The target is a bacterial HEAT repeat domain-containing protein.

Target sequence: MNIMTQDIYNSIREILLCDEDIDFCCKLLLKITFNCDDWKWIQNVCIDIINSNREKNICGLAVTCIGHLARIHGKIEKERIFEVFNQQKDNPFINDRIGDAIDDIDMFVHE

Starting minibinder sequence: NPYESQSTPSKARELVRLYARALEAGNKDMADGVAEVLRALASGEERLMEEVKERLSADPDLRKLADFFN

A model of the two together, with the target as the first chain:
């Protein structure tokens, strides 16, 4: 990550974690996920959203976006992601999305 | 109102929105310009803000970004 992007990355992360406008946050997360090349940064933001338990729709979208990273880049940090998903296995609002994301990872991420 | 107590976050929200749109459009110069504006505002350094404002004002494609310093 170059120094010119560090402050914009921090601002995106803070918005996605803190801004009360969930629809804006969801649109922003999707647009970044599909258009930013930095899959590891996006993955880390998604992990932070999931672990925050802030709101079911953006947490569910963060799970889905991890699946999108797998499809787009063929890369994610599997062990970290599976631990995060396991911590959420009893969450009825996102567990179906976890299953879909695992299917994406299994299909597209090859060590 | 948490949004109003964070007036810098309001500019940051708009800059982040523009950044995402620039990436979607493949407009690297706009994305870099937005990131530069945000960095300058976050620094609070008057000289850096003035330098960035002058540079952006001279570029016909990016000069609207200079308005974030008003």
């Amino acid at each position: 990550m170059n120094i010119m992007t560090q402050d914009i990355y921090n601002s995106i992360r803070e918005i996605l974690l803190c801004d009360e406008d969930i629809d804006f946050c969801c649109k922003l997360l999707l647009k970044i996920t599909f258009n930013c090349d930095d899959w590891k940064w996006i993955q880390n933001v998604c992990i932070d959203i999931i672990n925050s338990n802030r709101e079911k729709n953006i947490c569910g979208l963060a799970v889905t976006c991890i699946g999108h990273l797998a499809r787009i880049h063929g890369k994610i940090e599997k062990e970290r992601i599976f631990e995060v998903f396991n911590q959420q296995k009893d969450n009825p609002f996102i567990n179906d999305r976890i299953g879909d994301a695992i299917d994406d990872i299994d299909m597209f991420v090859h060590e | 109102n948490p949004y109003e107590s964070q007036s810098t976050p309001s500019k940051a929200r708009e800059l982040v929105r523009l950044y995402a749109r620039a990436l979607e459009a493949g407009n690297k110069d706009m994305a870099d310009g937005v990131a530069e504006v945000l960095r300058a505002l976050a620094s609070g350094e008057e000289r850096l803000m003035e330098e960035v404002k002058e540079r952006l004002s001279a570029d016909p494609d990016l000069r609207k970004l200079a308005d974030f310093f008003n």

All structures and outcomes are computational predictions that have not been tested experimentally.

## Mutant 1: R39->I

Binder R39, in helix 2, rests against target D7. With R39->I, predicted binding drops sharply. The mutant has no reliable placement on the target, and a short, branched hydrophobe may be a poor neighbour for an aspartate.

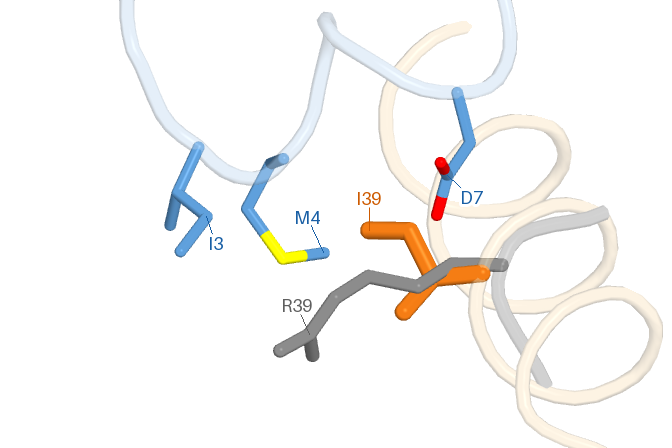
R39->I overlaid on the earlier pose, with the old side chain gray, the new one orange and target I3, M4 and D7 blue. Here and below, any dashes link polar atoms that lie close in one sampled model; the text follows the consensus of the predictions, so the two can differ.

## Mutant 2: L23->M

Binder L23, in helix 1, contacts target C36. The computed consequence of L23->M is a large loss in complex formation. No dependable bound arrangement emerges. Both residues are hydrophobic, so leucine's shape probably matters.

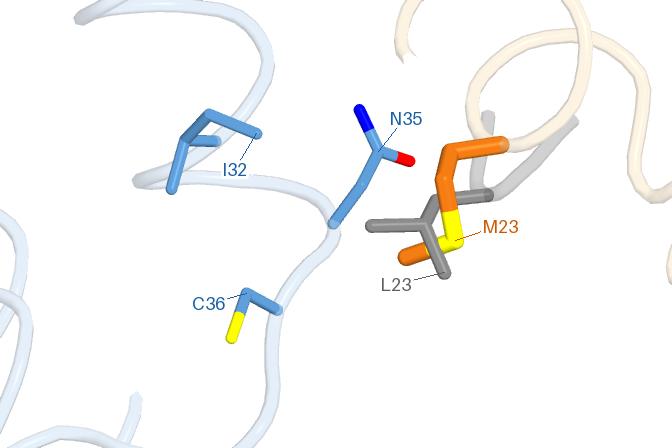
L23->M with target I32, N35 and C36.

## Mutant 3: R39->K

R39->K keeps the binder's positive charge beside target D7. According to the prediction, this mutant binds about as well as the starting design, which is retained. The lysine touches target M4 and D7, suggesting that either long, basic side chain can serve.

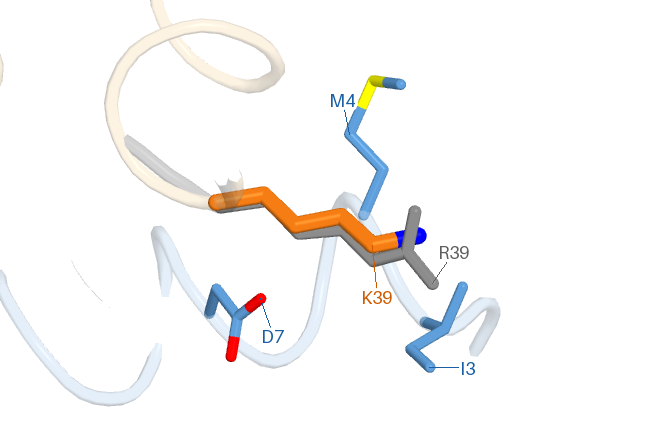
R39->K with target I3, M4 and D7.

## Mutant 4: E24->A

Binder E24, in helix 1, forms a salt bridge with target K31 and touches N35. E24->A is predicted to impair binding severely. The binder's position becomes uncertain, plausibly because alanine offers neither target residue a polar partner.

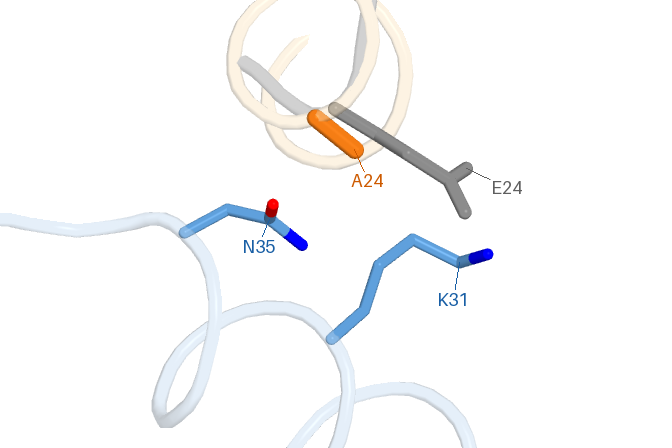
E24->A overlaid on the earlier pose, with target K31 and N35.

## Mutant 5: R17->K + L23->V

In helix 1, binder R17 grazes target F24, while binder L23 meets target C36. For modelled binding, R17->K + L23->V is a large step backward. No convincing complex forms in the model. Valine may be too short to replace leucine, but the two effects cannot be separated.

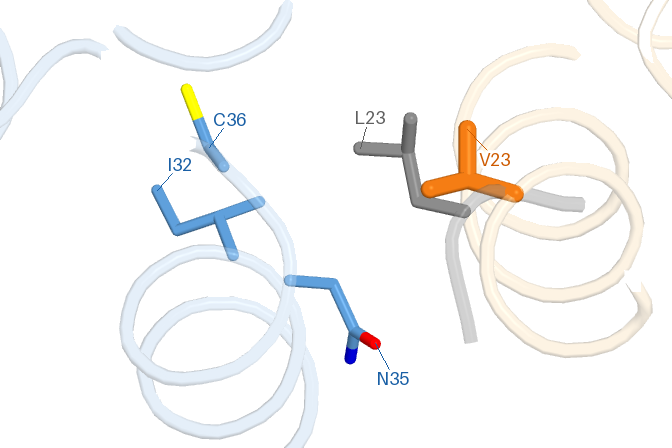
L23->V with target I32, N35 and C36.

## Mutant 6: E50->R

Binder E50, in helix 3, has no persistent contact with the target. With E50->R, predicted binding goes up, and this mutant becomes the best design so far. The arginine has no lasting target partner either, so contacts do not explain the gain.

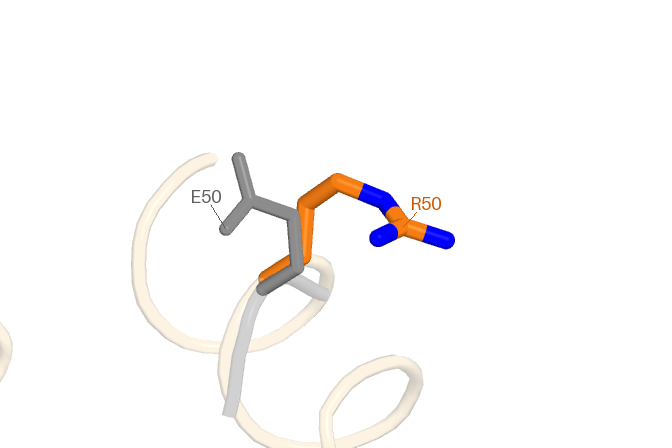
E50->R, with no target residue near enough to show.

## Mutant 7: V16->F

Binder V16, in helix 1, sits among target S11, I12, I15 and L28. The expected consequence of V16->F is a large loss in complex formation. The binder cannot be placed with confidence, probably because the ring is too bulky for this mostly hydrophobic site.

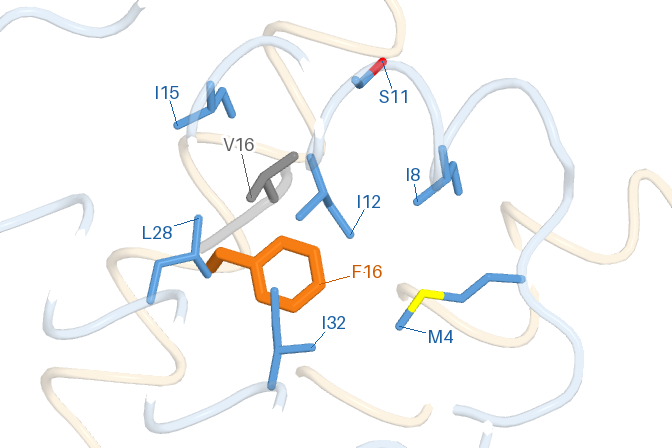
V16->F with target residues including S11, I12, I15 and L28.

## Mutant 8: R13->Y + A35->M

Binder R13, in helix 1, forms salt bridges with target D19 and D21 and lies against F24. Binder A35, in helix 2, touches target I8. According to the prediction, R13->Y + A35->M binds far worse than the best design so far. Its bound geometry is unresolved, and lost charge pairing, crowding by methionine or both could be responsible.

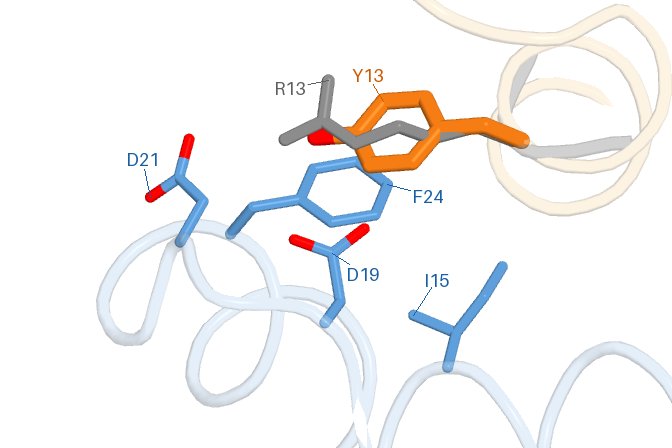
R13->Y overlaid on the earlier pose, with target I15, D19, D21 and F24.

## Mutant 9: Y19->V

Binder Y19, in helix 1, lies against target I8 and I12. Y19->V is expected to weaken binding greatly. No reliable complex emerges, and valine probably lacks the reach and surface to cover the two isoleucines.

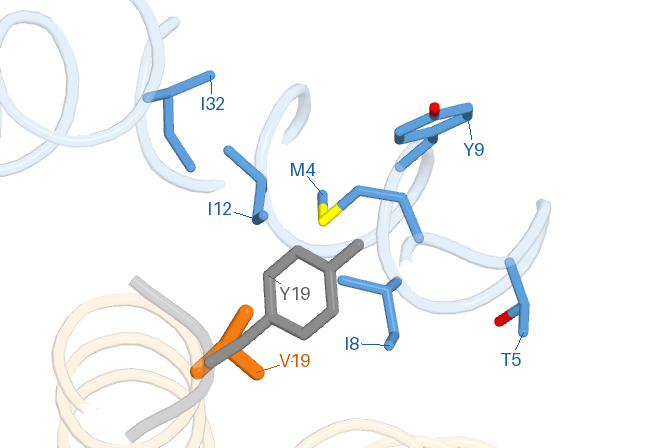
Y19->V with target residues including I8 and I12.

## Mutant 10: R21->D

Binder R21, in helix 1, has no stable target partner. In terms of predicted binding, R21->D improves on the best design so far and is carried forward with E50->R. The aspartate forms a salt bridge with target K31, so the reversal likely turns an unfavorable charge near that lysine into an attraction.

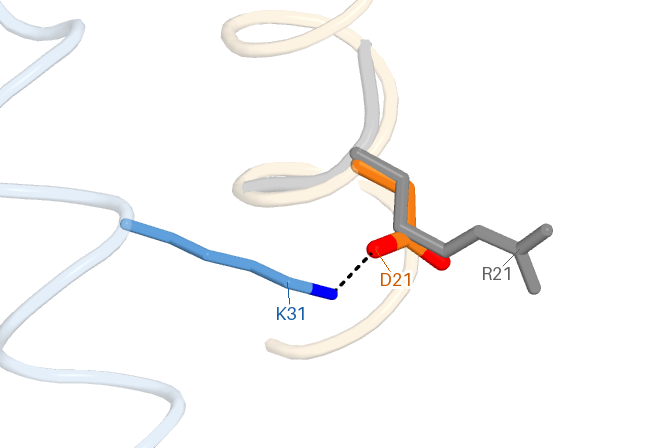
R21->D with target K31.

## Mutant 11: D21->E + R39->K

Binder D21 pairs with target K31, and binder R39 now rests on target I3 and M4. With D21->E + R39->K, computed binding stays about level, and neither replacement is kept. The glutamate only brushes target K31, while the new lysine contacts target D7. The effects may offset each other, or a negative charge near K31 may suffice without a steady salt bridge.

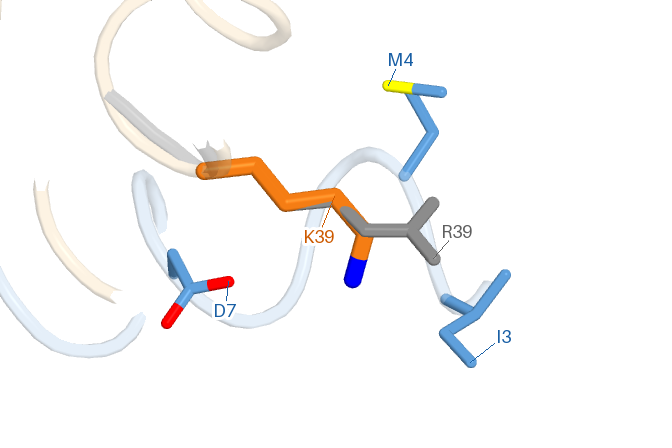
R39->K with target I3, M4 and D7.

## Mutant 12: E24->T

Binder E24 still pairs with target K31 and touches N35. E24->T makes essentially no difference to predicted complex formation and is not adopted. Threonine loses the salt bridge but hydrogen-bonds to target N35, which alanine's side chain cannot do. Binder D21, absent from the alanine mutant, may also make this charge dispensable.

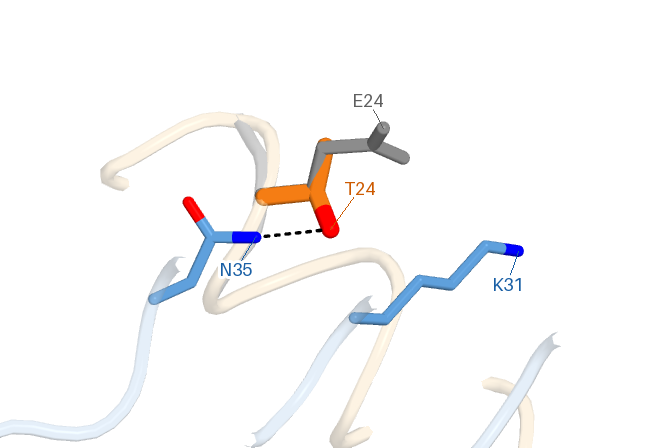
E24->T with target K31 and N35.

## Mutant 13: R17->Y + A42->R

Binder R17 now leans on target F24, and binder A42, in helix 2, grazes target D7. According to the prediction, R17->Y + A42->R binds worse than the best design so far.

The tyrosine contacts target F24 and K31. The arginine touches target D7, hydrogen-bonds to S11 and forms a salt bridge with E14. However, binder R13, E24 and L38 lose their packing against target I15, K31 and D7, respectively, suggesting that the new contacts cost some of the existing fit.

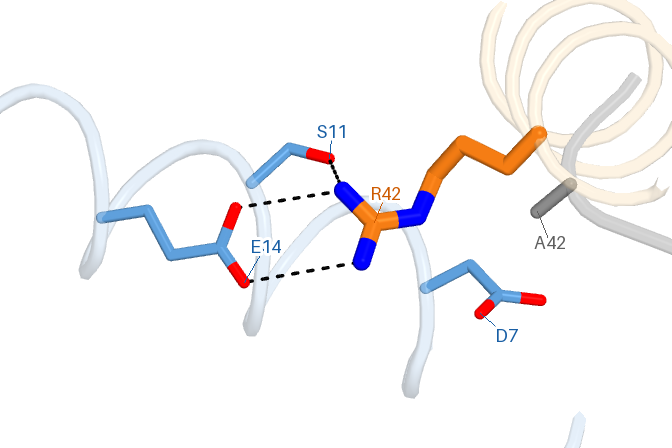
A42->R with target D7, S11 and E14.

## Mutant 14: V16->N

V16->N puts a polar side chain where the binder's valine meets target S11, I12, I15 and L28. It is predicted to impair binding heavily.

The asparagine hydrogen-bonds to the side chain and backbone of target S11 and still touches I12 and L28. Some contacts appear elsewhere, but both this position and binder R13 lose target I15. The hydrogen bonds probably cannot repay the cost of burying an amide among hydrophobic residues.

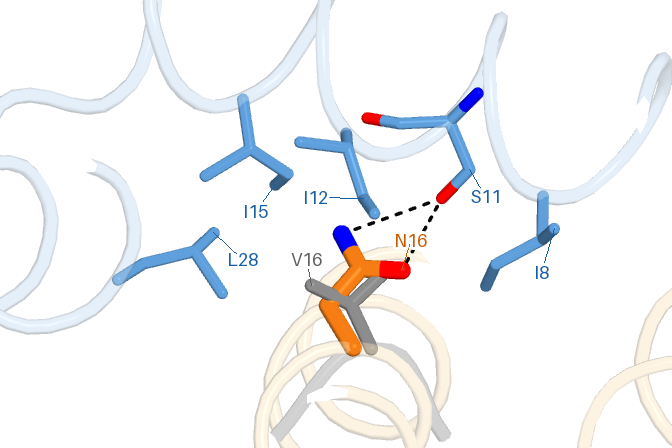
V16->N with target I8, S11, I12, I15 and L28.

## Mutant 15: R17->F + V34->W

Binder R17 contacts target F24, while binder V34, in helix 2, only just reaches target I8. For modelled binding, R17->F + V34->W is a step backward.

The phenylalanine touches target F24 and K31, and the tryptophan finds no consistent partner. Binder R13 and E24 again lose packing against target I15 and K31, respectively. The parallel with mutant 13 suggests that a ring at position 17 disturbs its neighbours, although neither mutant isolates it.

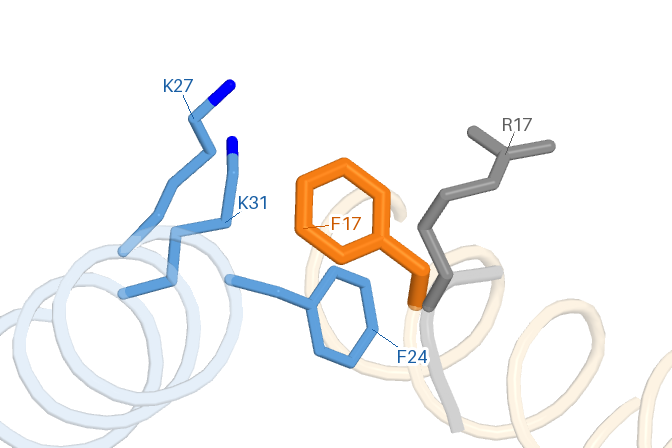
R17->F with target F24, K27 and K31.

## Mutant 16: S7->L + L38->T

Binder S7 lies in a loop without sustained target contact, and binder L38, in helix 2, meets target D7 and I8. With S7->L + L38->T, predicted binding rises, and both replacements are kept.

The new leucine skims target S11, the threonine keeps target D7 and I8, and binder A35 loses its contact with I8. A smaller, partly polar residue may suit the boundary between an aspartate and an isoleucine, but the contacts neither clearly explain the gain nor assign it to one replacement.

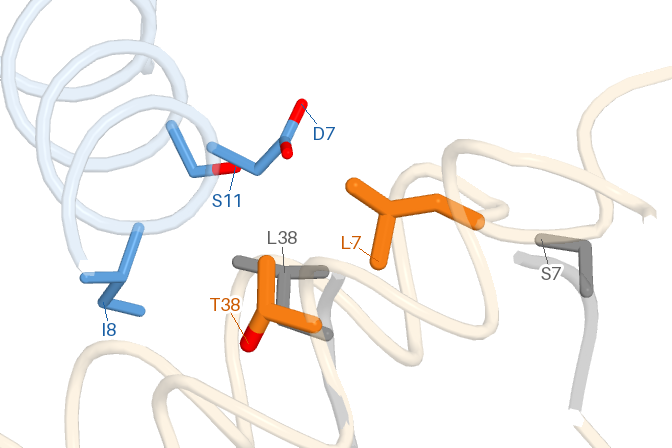
S7->L + L38->T with target D7, I8 and S11.

## Mutant 17: V16->L + Y19->L

Binder V16 contacts target S11, I12, I15 and L28, and binder Y19 covers target I8 and I12. The computed consequence of V16->L + Y19->L is a large loss in complex formation.

Binder L16 keeps valine's partners, but L19 reaches only target I8. Binder R13, L23 and E24 lose packing against target I15, C36 and K31, respectively. Extra bulk at 16, loss of the ring at 19 or both may unseat helix 1.

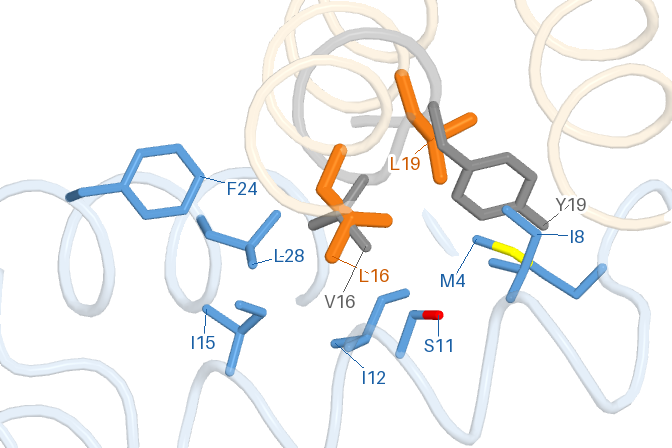
V16->L + Y19->L with target residues including I8, S11, I12, I15 and L28.

## The best design overall

Mutant 16, carrying S7->L + R21->D + L38->T + E50->R, ranks highest. It is predicted to bind far better than the starting design, and its interface is modelled with confidence.

Final sequence: NPYESQLTPSKARELVRLYADALEAGNKDMADGVAEVTRALASGEERLMREVKERLSADPDLRKLADFFN

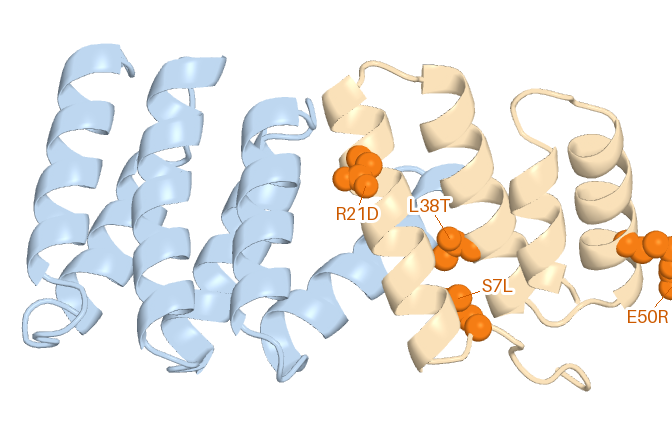
The final complex, with the target pale blue, the binder pale orange and side chains that differ from the start as orange spheres.

## What the predictions favor

The predictions favor an interface carried mainly by binder helix 1. Its hydrophobic core uses a compact valine at 16 against target I12, I15 and L28, a tyrosine at 19 across target I8 and I12, and a leucine at 23 against target C36.

Complementary charges flank this core. Binder R13 pairs with target D19 and D21, while an acidic residue at binder position 21 suits target K31. Position 24 takes glutamate or, at least alongside binder D21, a hydrogen-bonding threonine.

On helix 2, a long basic residue is favored at 39. Threonine at 38 is supported only together with leucine at 7, and arginine at 50 in helix 3 helps without an evident contact.

The replacements to avoid are bulky or polar residues at 16, smaller aliphatic residues at 19, methionine at 23, alanine at 24 and isoleucine at 39. Tyrosine at 13, aromatic residues at 17 and valine at 23 are also suspect, though tested only in pairs. Added contacts do not improve predicted binding in the mutants where the existing packing of helix 1 is disturbed.